# Substitutions in a nanobody against a YgjP-like metallopeptidase domain

The target was an archaeal protein containing a YgjP-like metallopeptidase domain. The site spanned several helices and neighboring loops, and the binder was a 113-residue nanobody. All structures and binding outcomes here came from computational prediction, not experiment.

Target sequence: MEKLKKLLIELKKEVGVDKDVKLKIVPMKEKIASLSIDTGILRLNRNVIEKLGEEELKYILLHELIHLKVNDVNHGSLFMEELEKYLEFEKTREIEIEMIKKLILEKRVR

Starting nanobody: DVQLVESGGGLVQPGGSLRLSCAASESIYGILFLAWYRQGPGEQRELVAVISSGGFTVYADSVKGRFTISRDNAKNMVYLLMSNLRPEDTAVYYCNRDFLGPWGQGTQVTVSS

Structure prediction before any mutation:
């Protein structure tokens, strides 16, 4: 929790998010993370994040903060333009592949 | 919560093509991962393809080069374009978000001559 709160504070400054963001780690059935734009409540899935390393957690926080900043429901290009300011495309791909590997092992539906 | 409903399955001959659709009840824009899974007769459910929010795709080795996952955020749709179909592709196909439940009813694909 303390590591995640510190990381969130650093990323908020870096991305330039002025809104209050409150981090909650809760059980979730259908999502890795969720952000309520109206309330600024950022929820992280407890069972998922326990399996992830610092880079993947940073990516999740960054992903959610960028959605809050650009508020782009219909324009994925604005999101990608903003993301590239903080993570190179190749690094983003590496992080996503690692997340997929870790999260597929969670599924016992083989 | 986003509900996902699969459609587009059917009977097709080997070598044929089929496009599956997954309709979402709400915007899929902010979902980190969208995926297709399948479950063949007497088999466990297996991952087929993944598309990230940024459009990066990953495929199971068994379908690489034959299947294409895509997403249309404006229409809240996820697609699986299947080409060069084989009998071993016969399964119920499911779409899914973030590799988590719950599962829908799926759509049956049957590849038979």
């Amino acid at each position: 929790m303390e590591k995640l709160k510190k990381l969130l504070i650093e990323l908020k400054k870096e991305v330039g998010v002025d809104k209050d963001v409150k981090l909650k780690i809760v059980p979730m059935k259908e999502k890795i993370a969720s952000l309520s734009i109206d309330t600024g409540i950022l929820r992280l899935n407890r069972n998922v994040i326990e399996k992830l390393g610092e880079e993947e957690l940073k990516y999740i926080l960054l992903h959610e903060l960028i959605h809050l900043k650009v508020n782009d429901v219909n324009h994925g290009s604005l999101f990608m333009e903003e993301l590239e300011k903080y993570l190179e495309f190749e690094k983003t791909r590496e992080i996503e592949i690692e997340m997929i590997k870790k999260l597929i092992l969670e599924k016992r539906v083989r | 919560d986003v509900q996902l409903v699969e459609s587009g399955g059917g009977l097709v001959q080997p070598g044929g093509s089929l496009r599956l659709s997954c309709a979402a009840s709400e915007s899929i824009y902010g979902i980190l991962f969208l995926a297709w899974y399948r479950q063949g007769p007497g088999e466990q459910r297996e991952l087929v393809a993944v598309i990230s929010s940024g459009g990066f795709t990953v495929y199971a080795d068994s379908v690489k080069g034959r299947f294409t996952i895509s997403r249309d955020n404006a229409k809240n749709m996820v697609y699986l374009l299947m080409s060069n179909l084989r009998p071993e592709d016969t399964a119920v196909y499911y779409c899914n978000r973030d590799f988590l439940g719950p599962w829908g009813q799926g759509t049956q694909v049957t590849v038979s001559s």

Residues are numbered sequentially along each chain, not by an antibody scheme. Each round altered the baseline, meaning the best design so far.

## The target's C-terminal helix

Round 1 made F99M in CDR3, where the phenylalanine lay against target I100 and L103 and its backbone hydrogen-bonded to K107. The substitution was predicted to reduce affinity, so the baseline stayed. Methionine touched target L103 and I104 instead, and its flexible chain may have filled this hydrophobic patch less well.

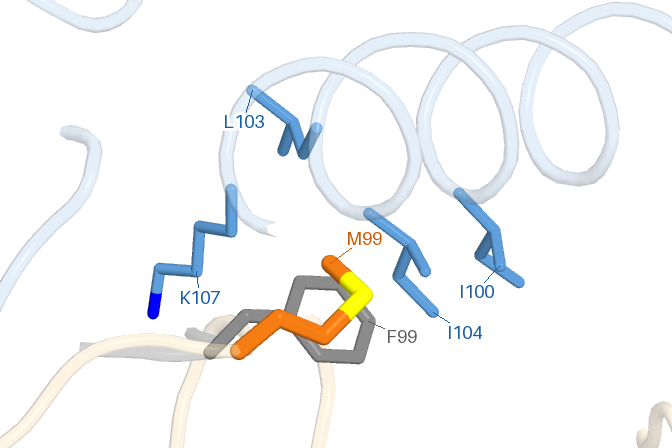
F99M near target I100, L103, I104 and K107, with the old side chain gray, the new one orange and target residues blue. Dashes in these pictures mark polar contacts in a single prediction; a bond that most other predictions lack is treated as absent in the text.

Round 2 combined F33V/S53N. In CDR1, F33 had contacted target I32, E96, M99 and I100, while S53 in CDR2 hydrogen-bonded to H63. Predicted binding went down, and the pair was dropped. In a different pose, valine touched target I100 and I104, and the asparagine backbone bonded to H75. Losing the central ring was one plausible cause.

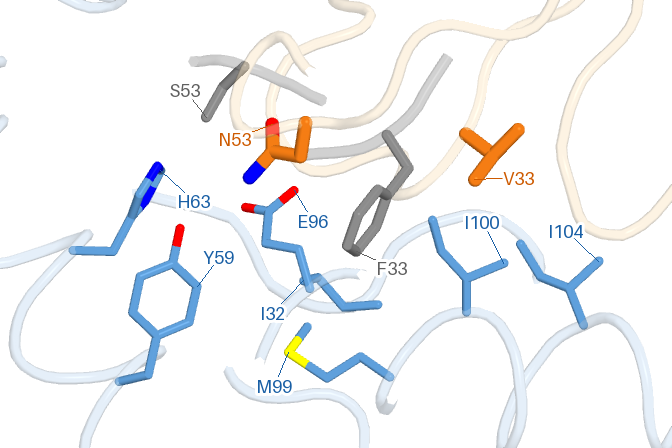
F33V/S53N with target I32, H63, E96, M99 and I100.

Round 3 tried F99T, again replacing the ring beside target I100 and L103. The variant was computed to be far worse than the baseline. Threonine touched target L103 and I104, as methionine had, and binder V58 lost target I100. A short, polar side chain probably covered this greasy surface poorly.

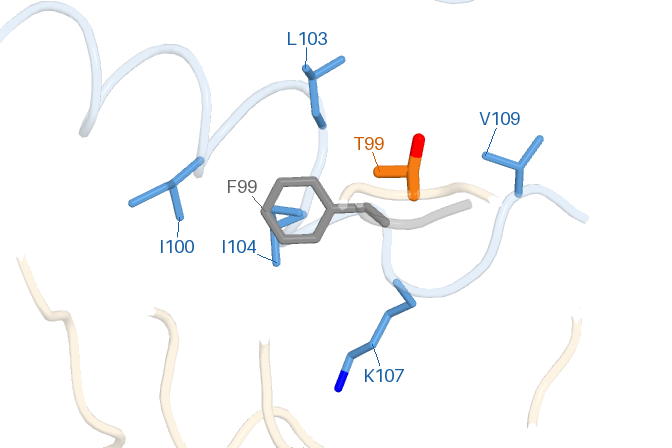
F99T with target I100, L103, I104 and K107.

Round 4 paired F56Y/L100S. F56 in CDR2 had rested on target R93, E96 and I97, and L100 in CDR3 on K29, E30, K31 and V48. The model had this binder greatly underperforming the baseline. Tyrosine traded target E96 for I100, serine only grazed E30 and K31, and binder Y29 lost H67 and V73. The lost leucine bulk may have mattered, though it was not tested alone.

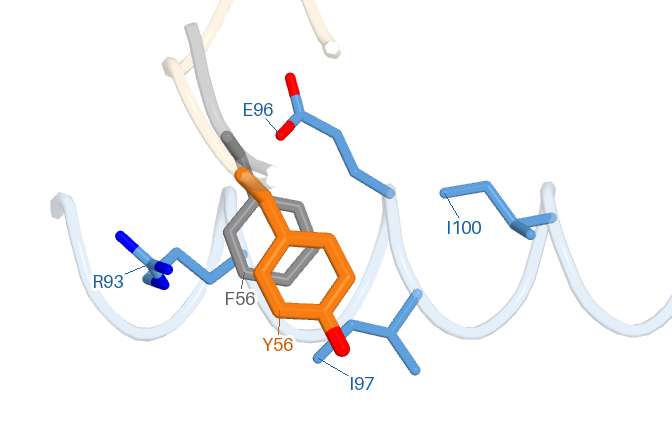
F56Y with target R93, E96, I97 and I100.

## CDR1, CDR2 and the target's histidines

Round 5 introduced G30D in CDR1, where glycine had only brushed target H63 and H67. The design was predicted to bind more tightly and became the baseline. Aspartate formed a salt bridge with target K31, which apparently outweighed the like charge of nearby E64. Binder Y29 also gained contact with target H75.

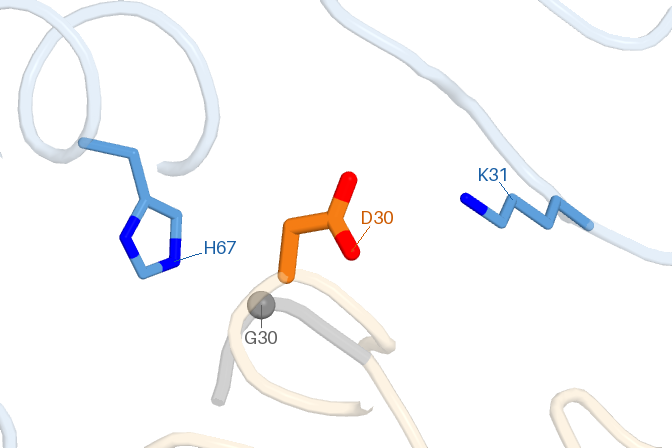
G30D with target K31 and H67.

Round 6 made L32Y/G54S. In CDR1, L32 had contacted target I32, Y59 and H63, and in CDR2, G54 had skimmed M80. The predicted outcome was an improvement, and both were carried forward. Tyrosine kept the leucine's partners, added target I60, and hydrogen-bonded to E64 and the I60 backbone. Serine bonded to target E96. Either new hydroxyl could have helped by pairing with a carboxylate.

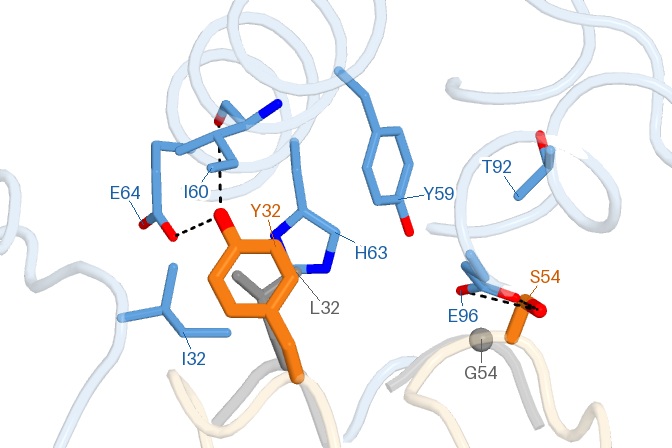
L32Y/G54S with target I32, Y59, I60, H63, E64 and E96.

Round 7 tested Y29H/F56G. Y29 in CDR1 had lain against target H67, D72 and V73, with a backbone hydrogen bond to H75, while F56 touched R93 and I97. The pair was predicted to roughly preserve affinity, and the baseline was retained. Both new residues made only faint contact, so the contacts did not explain the tie. Perhaps neither original ring had contributed much.

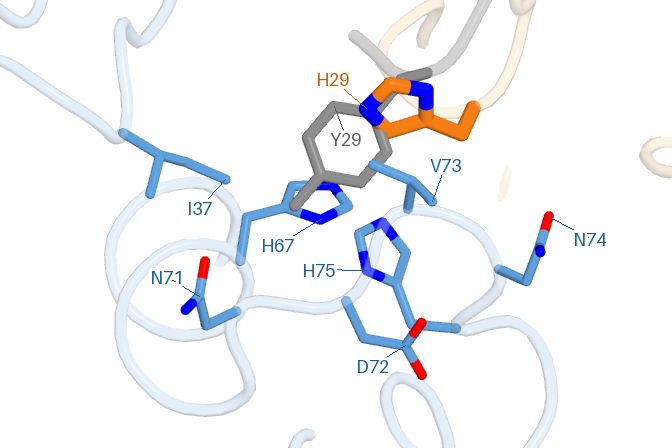
Y29H with target H67, D72, V73 and H75.

Round 8 made Y29W/V50I/S53F/F99L. Y29 had the partners just described, V50 in CDR2 grazed target I100, and S53 bonded to Y59 and H63 and touched H75. F99 contacted target I100, L103, I104 and K107. Predicted binding went up, and all four entered the baseline.

Tryptophan spread over target H67, D72, H75, G76 and F79, and isoleucine reached I100 and I104. Phenylalanine nestled against target H63, F79 and M80, its backbone bonding to E96. Leucine kept only target L103 and I104, like the earlier replacements there, so it may simply have been carried by the others. Broader hydrophobic coverage probably helped, but no single substitution could be credited.

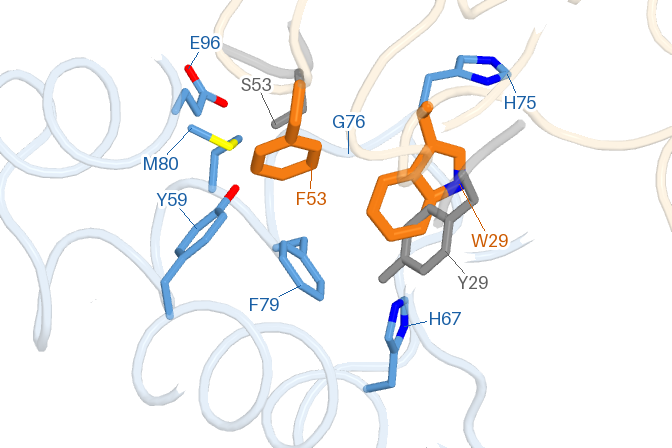
Y29W/S53F with target H67, H75, G76, F79 and M80, the old binder laid onto the new pose.

Round 9 made D30Q/Y32N/F53S/S54K. D30 now hydrogen-bonded to target H67 and, through its backbone, H63. Y32 and F53 both touched target H63 among their other partners, and S54 engaged F89 and E96. The computed result was far worse than the baseline.

Glutamine touched target V73, asparagine bonded to H63 and H75, and serine touched H75. Lysine gained a salt bridge to target E96 and bonds to Y59 and H63, while binder W29 slid off H67, D72 and F79. The new polar links apparently could not replace the aromatic packing.

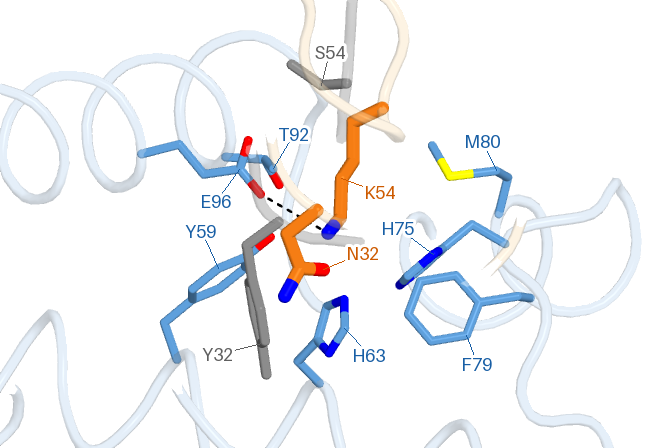
S54K/Y32N with target Y59, H63, H75, M80 and E96.

Round 10 made W29S alone, removing the indole that covered target H67, D72, H75, G76 and F79. The binder was predicted to fall far short of the baseline. Serine kept only a hydrogen bond to the target's G76 backbone. This suggested that the broad ring mattered in this design, even though the smaller histidine had been tolerated in an earlier one.

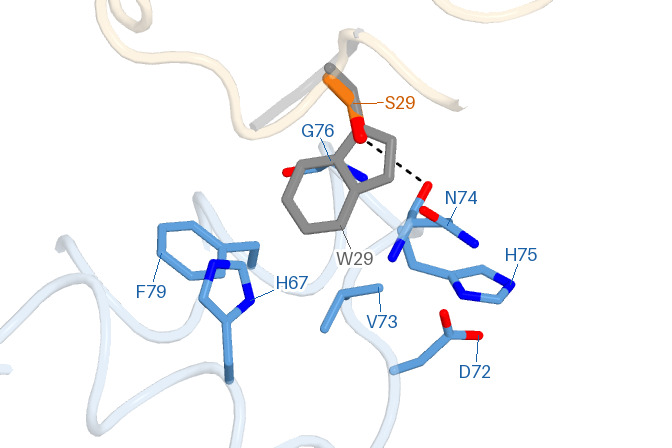
W29S with target H67, D72, H75, G76 and F79.

## CDR3 and the target's K29–I32 loop

Round 11 combined D30N/F33V/L100D/G101S. D30 had bonded to target H63 and H67, and F33 had contacted I32, E96, M99 and I100. L100 lay against target E30, K31 and V48, and its neighbor G101 brushed K29 and E30. Modelled binding was much looser, and the set was discarded.

Asparagine touched target H67 without the hydrogen bonds, valine reached only I104, aspartate hardly met the loop, and serine touched E30. Shrinking binder F33 and L100 plausibly left hydrophobic surface uncovered.

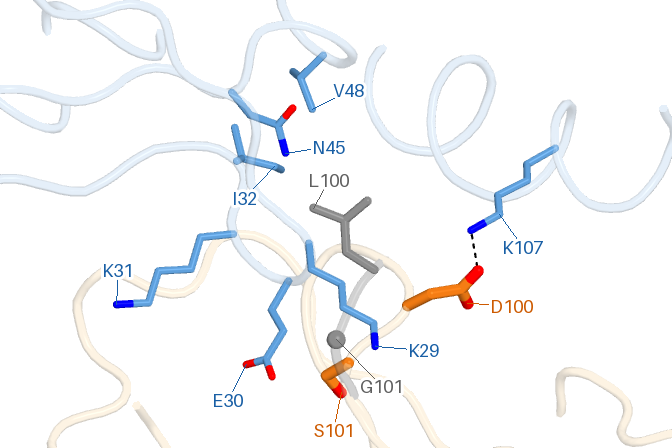
L100D/G101S with target K29, E30, K31 and V48.

Round 12 tried D98Q in CDR3, where aspartate touched target K31 and I32 and hydrogen-bonded to the I32 backbone. The predicted outcome was a loss, leaving the baseline unchanged. Glutamine still touched target I32 but lost that bond and K31, and binder L100 left V48. Despite a new salt bridge from binder R97 to target E30, the short carboxylate seemed the better fit beside a lysine and a backbone amide.

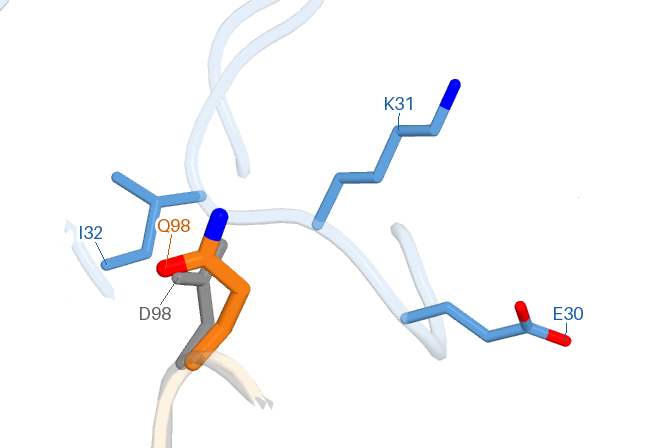
D98Q with target E30, K31 and I32.

Round 13 made W29Q/F33N/F56I/P102H. W29 had covered the target's H67–F79 patch, F33 the surface around M99, F56 touched I97, and P102 in CDR3 touched E30. The set was predicted to reduce affinity sharply and was not kept. Glutamine and asparagine scarcely reached the target, isoleucine touched R93, and histidine bonded to E30. Removing the large CDR1 rings was the likeliest cause.

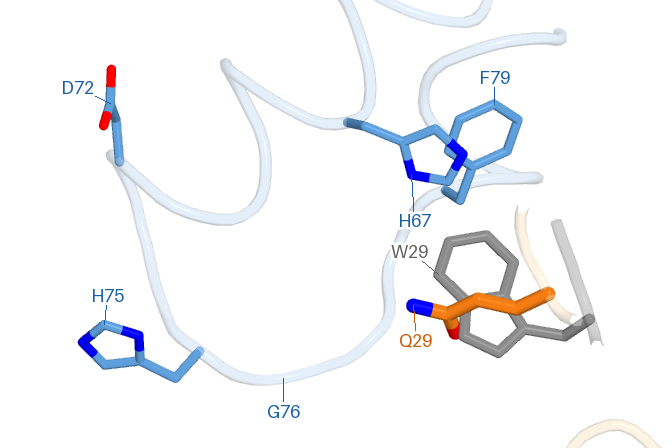
W29Q with target H67, D72, H75, G76 and F79.

## The surface between target Y59 and E96

Round 14 tested Y32Q/S54W/R97I/G101R. Y32 had contacted target I32, Y59, I60, H63 and E64, and S54 had bonded to E96. R97 in CDR3 engaged target E30 and K31, while G101 only skimmed that loop. Predicted binding dropped steeply, and the baseline stood.

Glutamine held only target Y59, and isoleucine and arginine made little contact. Tryptophan touched target M80, L83, E84, T92 and E96 but lacked serine's hydrogen bonds. Its added surface apparently did not offset the losses.

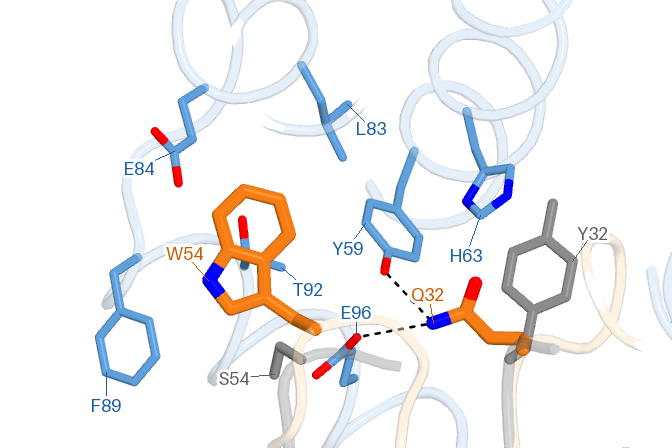
S54W/Y32Q with target Y59, H63, L83, E84, T92 and E96.

Round 15 paired Y32Q/D98M, replacing the tyrosine bonded to target E64 and the aspartate bonded to the target's I32 backbone. The computed comparison came out far worse than the baseline. The pose shifted, with glutamine at target Y59 and H63 and methionine over at I104. Losing both bonds may have unseated the binder.

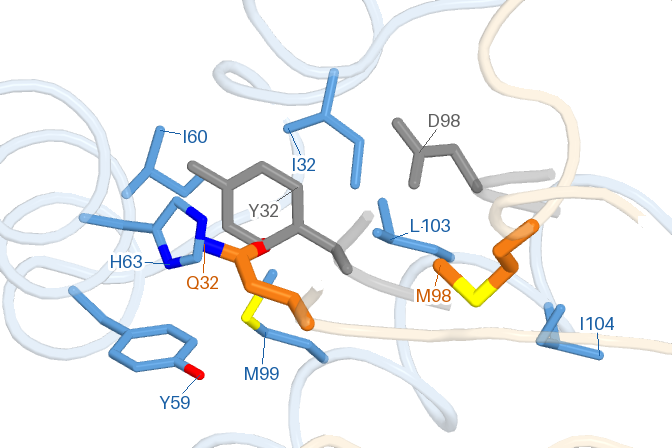
Y32Q/D98M with target I32, Y59, I60, H63 and I104.

Round 16 made S52N in CDR2, where serine sat against target E96 and hydrogen-bonded to it. The binder was predicted to underperform the baseline by a wide margin. Asparagine kept a bond to target E96, but binder W29 lost D72, H75 and G76, and D30 formed a salt bridge with K31. The larger side chain may have nudged the binder out of place, though the local contacts did not explain so large a loss.

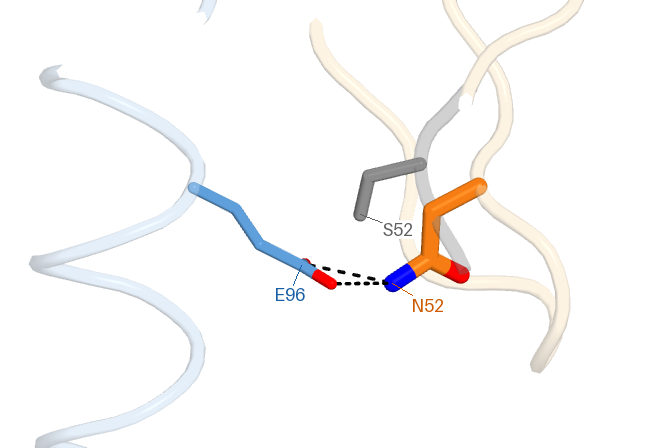
S52N with target E96.

## What the target wants from a binder

The best design was the round 8 baseline, carrying Y29W/G30D/L32Y/V50I/S53F/G54S/F99L. It was predicted to bind far better than the starting nanobody, with a confidently modelled interface.

Final nanobody: DVQLVESGGGLVQPGGSLRLSCAASESIWDIYFLAWYRQGPGEQRELVAIISFSGFTVYADSVKGRFTISRDNAKNMVYLLMSNLRPEDTAVYYCNRDLLGPWGQGTQVTVSS

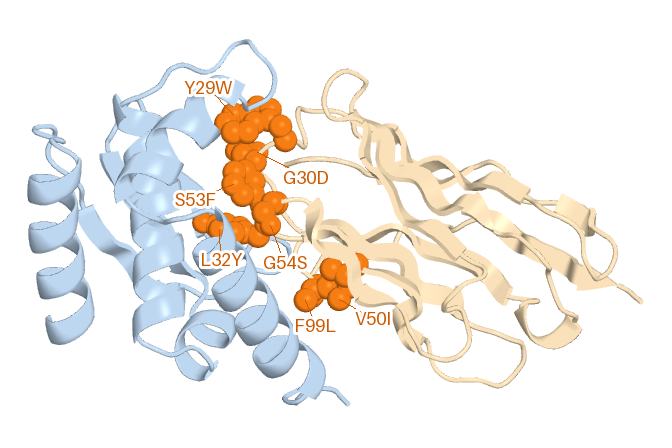
The final complex, with the target pale blue, the binder pale orange and side chains that differ from the start as orange spheres.

The predictions favored broad hydrophobic coverage with a few closely fitted polar groups. Single substitutions supported tryptophan over serine at binder position 29, against target H67, H75 and F79, and aspartate over glycine at 30. They also favored aspartate at 98 for target K31 and the I32 backbone, serine at 52 for E96, and a substantial hydrophobe at 99 for L103 and I104.

Grouped substitutions pointed less certainly to aromatics at binder positions 32, 33 and 53, over the target surface around I32, H63, F79 and M99. They also suggested aliphatic side chains at 50 and 100 and a small hydrogen-bond donor at 54. Position 56 seemed more permissive.

The predictions disfavored trading these large side chains for small or polar ones, even when new hydrogen bonds or salt bridges appeared, and lengthening the short residues at binder positions 52 and 98.